# Pairing with a cupin strand: mutations in a minibinder

An exposed β-strand offers backbone hydrogen bonds that almost any sequence can satisfy, so a partner must draw its specificity from the side chains nearby. On this target, a cupin domain-containing protein from Acidaminococcus, those neighbours mix nonpolar patches with charged groups that are costly to strip of water.

Target sequence: MKAVHTPFSIVKENAYVPGCTVSQQLLMGPSAAFHAFSLAPRTDISPETYAYPKLLTVLDGAMTVQAGRTAFFLSQGNSLIVPLGVAFGVHTEGGAIYTELSTKEDLIMNLEAGQLFVFKDLVPTEARKIVNRDVVSSPHMKLALMGFGEGTGLTEHAAPGKALVMALEGKAVITYEGTDHLISAGESFVFDKGGRHAVTAQGPFKMALLLVLD

Starting minibinder, 94 residues: MIVFDVEVYDPEVDETYDIRVQLDLDDDGDVTGVRMIQPQRKPRSAFTARVERDGDEYIVSIARHDDPPDMDDPSYLLRRVAVNLDGEIRDLPL

Backbone model:
């Protein structure tokens, strides 16, 4: 759990270790687990079957997800919901850093397993508006995509649970407990439960918010 | 940062795994990050850890990379250790 309240890069925190798999626990809740994985060149994770959907997103490099008889090729920015009912594994030739969201919750957004997508393309920025699109919304977790027009923002309020903000495009200022932090695409920020925060776009800005609730 | 090495036996596959655990700490000594580093060598290669602070020690509970995300279920625990600030470990009961 990252609680230093400064912007960080999942990619920079998970540099390859030769011949190894690295994992980082990013956010854990009753119905969701969110990890980063770093697979050094020519490494893999062996196929396993899971009871719950896994949402994979490549942040750096490229990888193959083998799900039963089907291979999916993911490069930077690609996301995939892995089909259930078959074992899947991950292989990389040149290395890959990716996140995995495992969730018990249903997706609200109309996304199909086995189809690649790009999160930042699922939410627009519109002048003078904030666009919000929920991917998951349940009593125990929320995954939302937000697009901010220039100069828009979220006014200060308390976080209802532990949350991870992931900047997808552009720049914003996160004010957290009275301190301003510039966040740019590729960076993330942790809010503790009850943490007072505001978000102010500096130009068009897109982010994902993963929130876990008791 | 605390770094330590631990072996984990997984009875479901009858294999022993070598894992390097890295705990990031803030200035107050609270855990802000957990990373696990596993050499590529066996089919089942992912685990999760839960860390609780107990004074000057950190209690690290290691389970299979979860399909249920709640590590409060003790049936998934494979190893539990206490680690001090110097990275020295001692075993704890599951």
């Amino acid at each position: 759990m990252k609680a230093v309240h400064t912007p960080f890069s999942i990619v920079k925190e998970n540099a390859y270790v030769p011949g190894c798999t690295v994992s980082q626990q990013l956010l854990m809740g009753p119905s969701a687990a969110f990890h980063a994985f770093s697979l050094a060149p020519r490494t893999d994770i062996s196929p396993e079957t899971y009871a719950y959907p896994k949402l994979l997103t490549v942040l750096d490099g490229a990888m193959t997800v083998q799900a039963g008889r089907t291979a999916f090729f993911l490069s930077q920015g690609n996301s995939l919901i892995v089909p259930l009912g078959v074992a899947f594994g991950v292989h990389t030739e040149g290395g890959a850093i990716y996140t995995e969201l495992s969730t018990k919750e249903d997706l609200i957004m109309n996304l199909e397993a086995g189809q690649l997508f790009v999160f930042k393309d699922l939410v627009p920025t519109e002048a003078r508006k904030i666009v919000n699109r929920d991917v998951v919304s349940s009593p125990h977790m929320k995954l939302a995509l937000m697009g901010f027009g220039e100069g828009t923002g979220l006014t200060e309020h308390a976080a209802p649970g532990k949350a991870l903000v992931m900047a997808l495009e552009g720049k914003a200022v996160i004010t957290y407990e009275g301190t301003d932090h510039l966040i740019s695409a590729g960076e993330s920020f942790v809010f503790d439960k009850g943490g007072r925060h505001a978000v102010t776009a500096q130009g068009p800005f897109k982010m994902a918010l993963l929130l876990v609730l008791d | 940062m605390i770094v330590f090495d631990v072996e984990v036996y997984d009875p479901e596959v009858d294999e022993t795994y070598d894992i390097r655990v890295q705990l990031d700490l803030d200035d107050d000594g609270d855990v802000t990050g957990v990373r696990m580093i596993q050499p590529q060598r066996k089919p089942r290669s992912a685990f999760t850890a839960r860390v609780e602070r107990d004074g000057d020690e950190y209690i690290v509970s290691i389970a299979r990379h979860d399909d249920p995300p709640d590590m409060d279920d003790p049936s998934y625990l494979l190893r539990r250790v206490a680690v001090n600030l110097d990275g020295e470990i001692r075993d704890l009961p599951l």

All structures here are predicted, and every change in binding is a computed estimate rather than a measurement.

The binder's third strand pairs with target T21, S23 and Q25, while a later loop reaches target H35, F37 and E100. Each mutant is made from and compared with the working design, the best so far, which is initially the starting sequence. Residues belong to the binder unless labelled as the target's.

## T to V at position 32, T to S at 48, H to F at 65

The predicted effect is neutral. F65 occupies the histidine's site but cannot hydrogen-bond to target E100, and the smaller S48 only grazes target H35. Position 32 loses its backbone bond to target K2, which D24 and L25 now engage, perhaps in compensation.

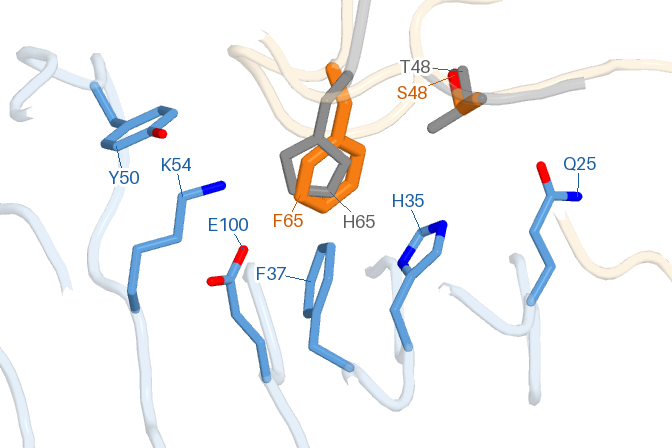
H to F at 65 and T to S at 48 (old side chains gray, new orange), with target Q25, H35, F37 and E100 (blue). The close-ups each come from a single predicted structure, whose polar contacts are dashed; a bond that most other predictions lack is treated as absent in the text.

## R to I at position 35, S to N at 45

This pair has a strongly negative predicted effect. On the third strand, I35 still rests against target Q24 but cannot replace arginine's salt bridge to target E13. Loop position 45 hardly meets the target in either form, making the lost charge the likelier cause.

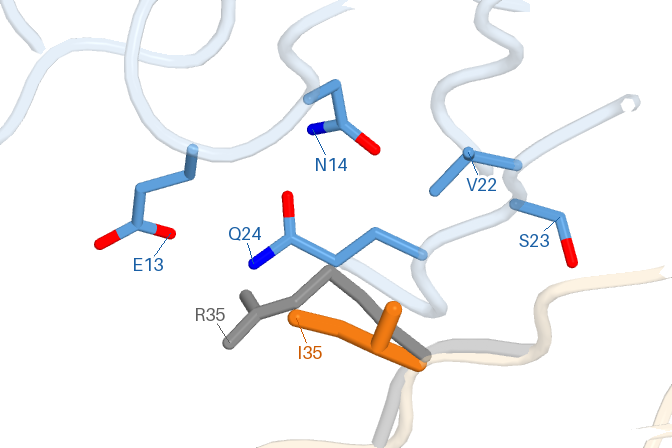
R to I at 35, with target E13 and Q24.

## I to M at position 37, Q to K at 38, Q to S at 40

The predicted effect is negative. Branched I37 covers target V17, C20 and V22, whereas flexible methionine reaches only the last. K38 and S40 preserve their positions' hydrogen bonds, so poorer coverage of this nonpolar patch is a plausible cause, though not an isolated one.

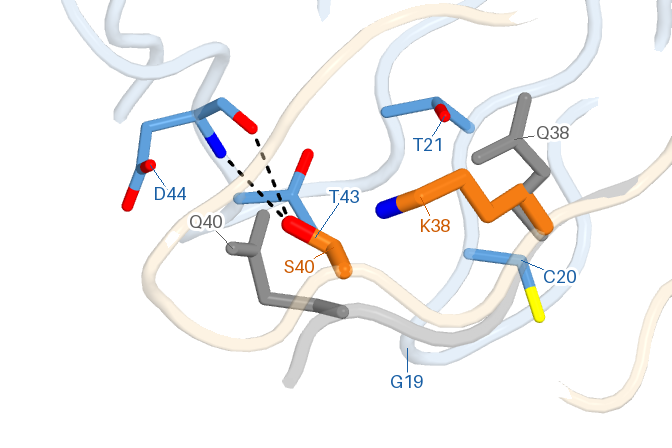
Q to S at 40 and Q to K at 38, beside target G19, T21 and D44.

## Q to F at position 38, K to I at 42

Together these mutations are predicted to have a negative effect. F38 adds packing against target T21, but I42 only brushes the surface. Meanwhile Q40 loses its bond to the backbone of target D44, and H65 leaves target F37, losses that may outweigh the gain.

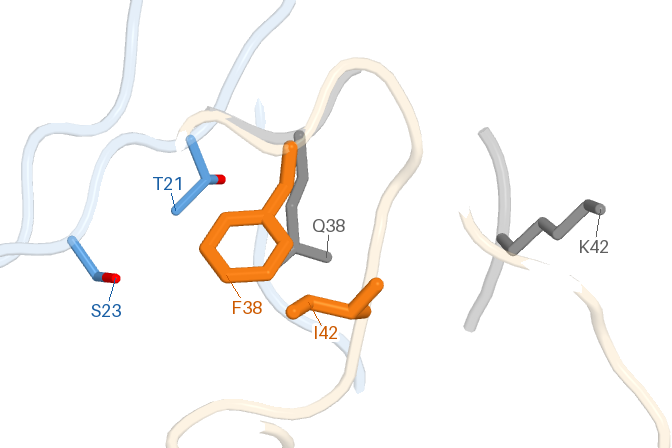
Q to F at 38 and K to I at 42, with target T21 and S23.

## R to V at position 35, S to N at 45

Here the predicted effect is negative. Valine, like isoleucine, keeps contact with target Q24 and forfeits the salt bridge to target E13. Both mutants share N45, so the milder penalty traces to valine, for reasons the contacts leave unclear.

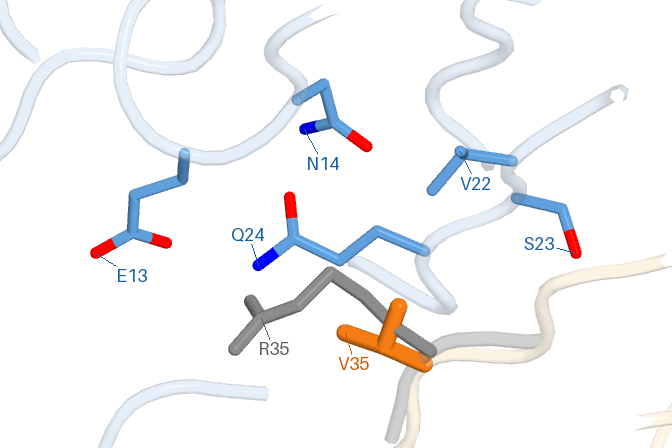
R to V at 35, near target E13 and Q24.

## M to N at position 36, Q to R at 38

The effect on predicted binding is negative. Both residues retain their backbone bonds, to target S23 and T21 respectively, so local contacts offer no explanation. Asparagine's low preference for strands may contribute.

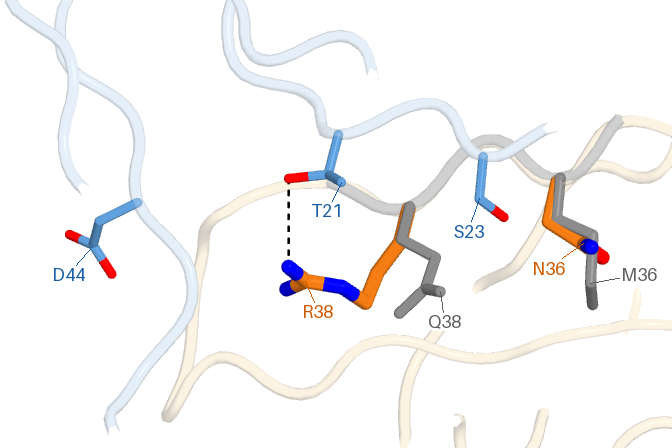
M to N at 36 and Q to R at 38, with target T21, S23 and D44.

## R to A at position 20, T to V at 32, Q to S at 40

Predicted binding is essentially unchanged. Position 20 has no lasting target contact, and S40 keeps glutamine's bonds to the backbone of target G19 and D44. With V32, the hold on target K2 again passes to D24 and L25.

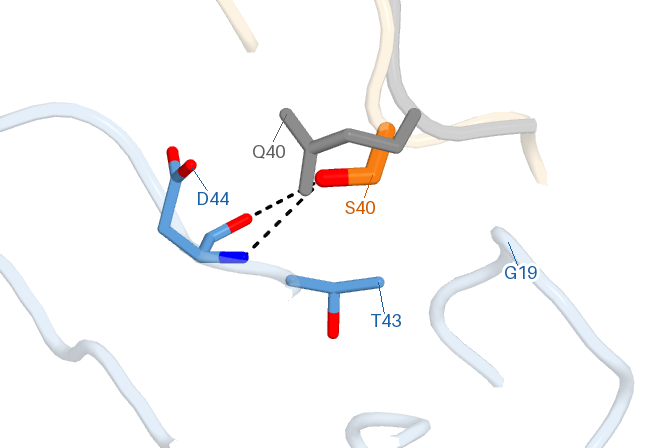
Q to S at 40, with target G19, T43 and D44.

## Q to A at position 38, D to H at 67

The predicted effect is negligible. A38 still pairs with target T21, as expected of a bond made through the backbone. In the loop, H67 gives up aspartate's bonds to the backbone of target A51 and Y52, while T48 gains a possibly offsetting bond to target Q25.

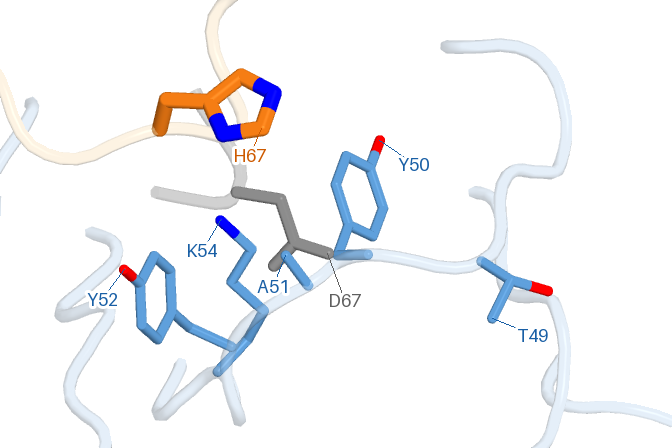
D to H at 67, beside target A51 and Y52.

## M to I at position 36, H to F at 65, D to A at 67

This mutant's predicted effect is negative. I36 maintains strand pairing, but the loop loses hydrogen bonds to target E100, A51 and Y52. Those losses are tolerated separately in earlier mutants, so either their combination or the replacement of M36 may be responsible.

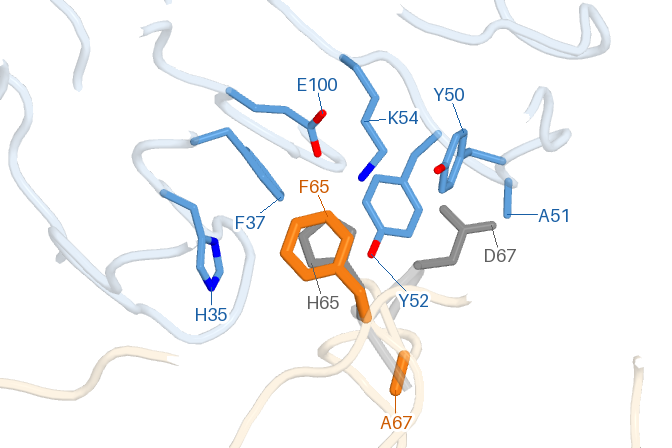
H to F at 65 and D to A at 67, with target A51, Y52 and E100.

## R to I at position 35, D to W at 67

A large negative effect is predicted. The salt bridge to target E13 disappears, and bulky W67 finds no stable partner. Both mutants containing I35 fall sharply despite different companions, which points to position 35.

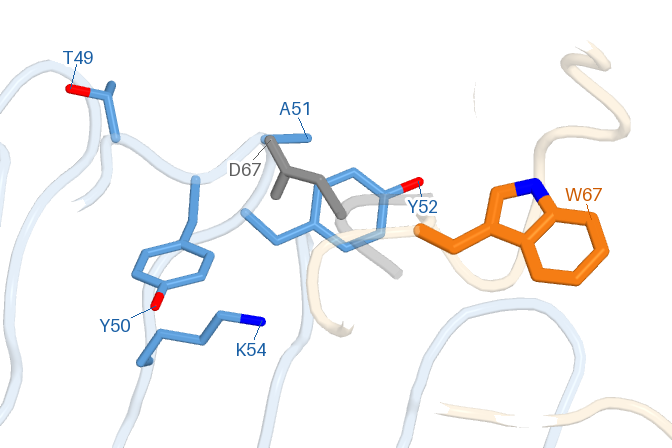
D to W at 67, near target A51, Y52 and K54.

## P to Q at position 43, A to Y at 46

The net predicted effect is neutral. Y46 extends from its loop to target F37 and I45 and hydrogen-bonds to target E100, while Q43 stays peripheral. H65 loses contact with target F37, suggesting that tyrosine partly trades one interaction for another.

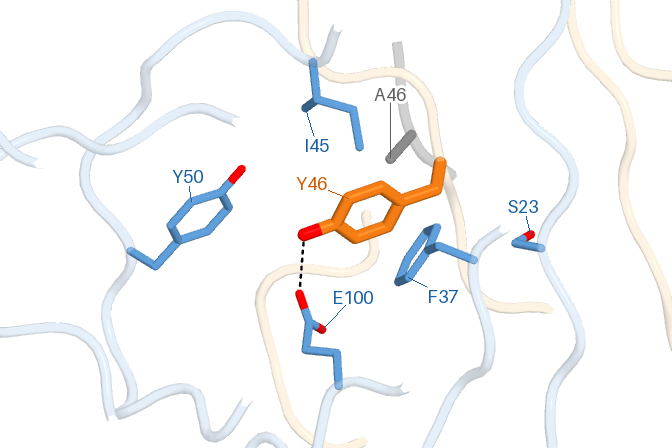
A to Y at 46, with target F37, I45 and E100.

## T to L at position 32, R to T at 35, T to H at 48

For this combination the predicted effect is negative. H48, on the fourth strand, gains a hydrogen bond to target H35, but L32 loses the backbone bond to target K2. Short, neutral T35 lacks the salt bridge to target E13, a loss common to every replacement of this arginine.

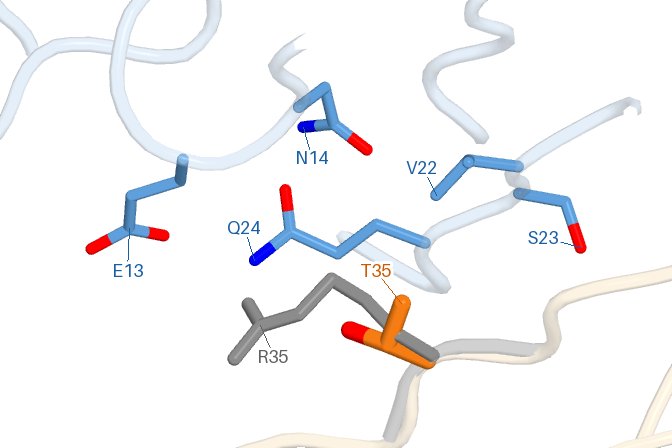
R to T at 35, with target E13, V22 and Q24.

## P to H at position 43, S to R at 45

The predicted effect is positive, and this mutant becomes the working design. Both original loop residues merely skim target S46. Now H43 lies against it and hydrogen-bonds to target E48, with which R45 forms a salt bridge. Giving that carboxylate two partners probably helps, although their contributions cannot be separated.

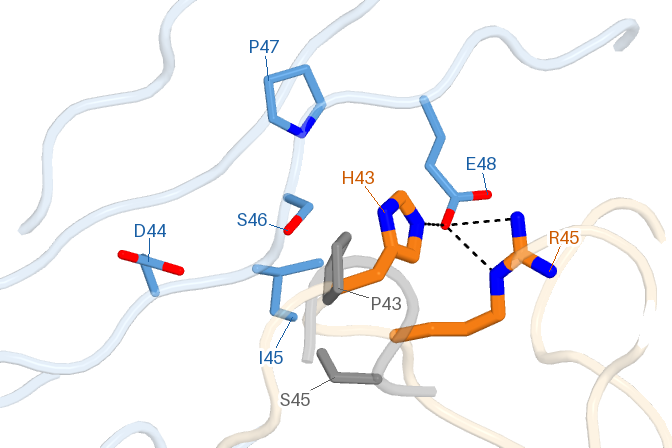
P to H at 43 and S to R at 45, with target S46 and E48.

## L to S at position 25, R to N at 44

A positive effect is predicted, and both mutations are carried forward. Position 25 makes no persistent target contact. N44 surrenders arginine's salt bridge to target D44 but hydrogen-bonds to that residue's backbone and to target T21, while Q40 takes up the freed carboxylate. A compact amide may suit this polar niche better than a long cation.

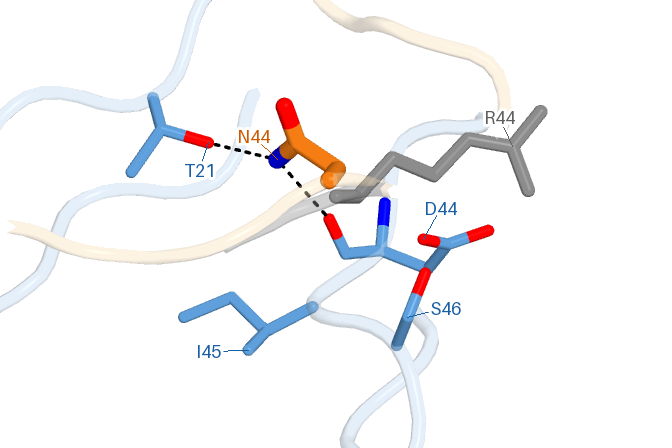
R to N at 44, among target T21, D44 and S46.

## M to W at position 36, P to L at 68

Little changes in predicted binding. W36 adds a hydrogen bond to target Q25, and L68 spreads onto target A32, A33, S102 and T103. However, the bonds from Q40 and N44 are rearranged or lost, which may cancel the benefit.

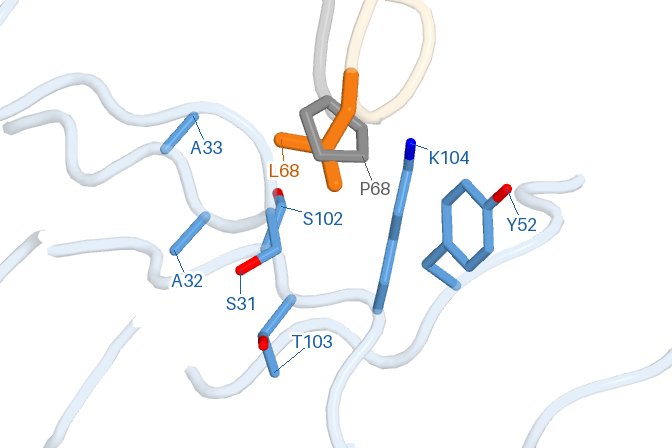
P to L at 68, with target A32, A33, Y52 and S102.

## V to T at position 34, H to R at 65

The predicted effect is neutral. T34, similar in shape to valine, preserves pairing and packing with target Q25. R65 forms a salt bridge with target E100 but leaves target H35 and approaches the positive charge of target K54, so attraction and repulsion may balance.

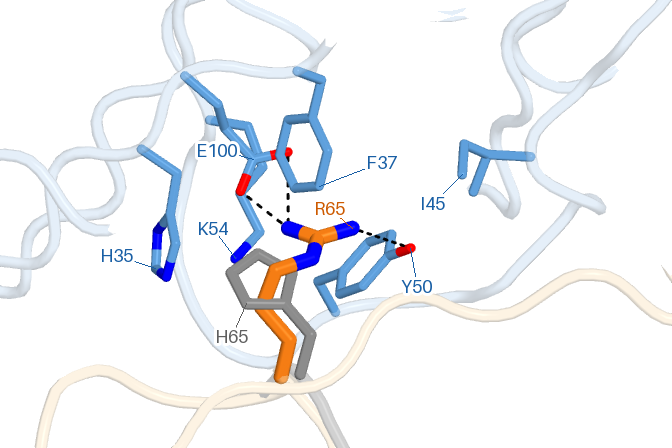
H to R at 65, with target F37, K54 and E100.

## S to L at position 25, I to T at 37, P to W at 68

These mutations have a positive predicted effect and enter the working design. L25 restores the starting residue, and branched T37 still covers target V17, C20 and V22. Where proline meets target S31, Y52 and K104, W68 lies across target S31, A32 and A33 and hydrogen-bonds to target S102. The indole's broad face and NH donor plausibly outweigh contacts lost by neighbouring D67, though no mutant isolates this change.

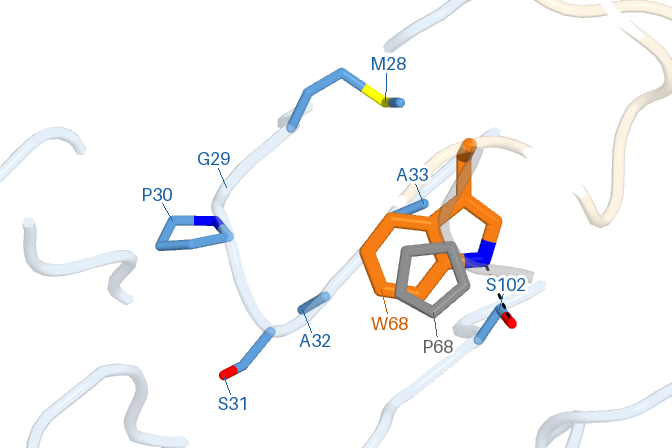
P to W at 68, with target S31, A32, A33 and S102.

## What this target wants from a binder

The best design overall differs from the start by T37, H43, N44, R45 and W68. Its predicted binding is far better, and its interface is modelled with confidence.

Final sequence: MIVFDVEVYDPEVDETYDIRVQLDLDDDGDVTGVRMTQPQRKHNRAFTARVERDGDEYIVSIARHDDWPDMDDPSYLLRRVAVNLDGEIRDLPL

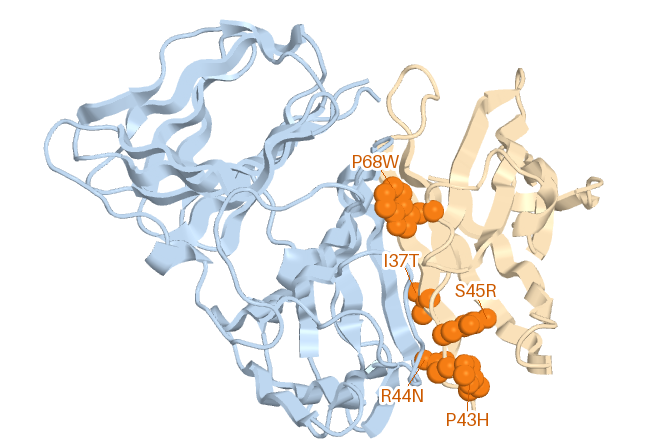
The final complex, with the target pale blue, the binder pale orange and side chains that differ from the start as orange spheres.

The predictions favor a strand paired through the backbone at positions 34, 36 and 38, with arginine at 35 facing target E13 and a branched residue at 37 covering the nonpolar patch. In the following loop they favor polar partners: H43 and R45 for target E48, and N44 for target T21 and D44. Farther along, H65 combines packing with a hydrogen bond to target E100, and a large aromatic donor at 68 appears to suit the surface around target S102.

The clearest thing to avoid is an uncharged residue at 35. Mutants with methionine at 37, larger side chains at 38, or nonpolar residues at both 65 and 67 also fare worse in the predictions, although accompanying mutations make those lessons less certain.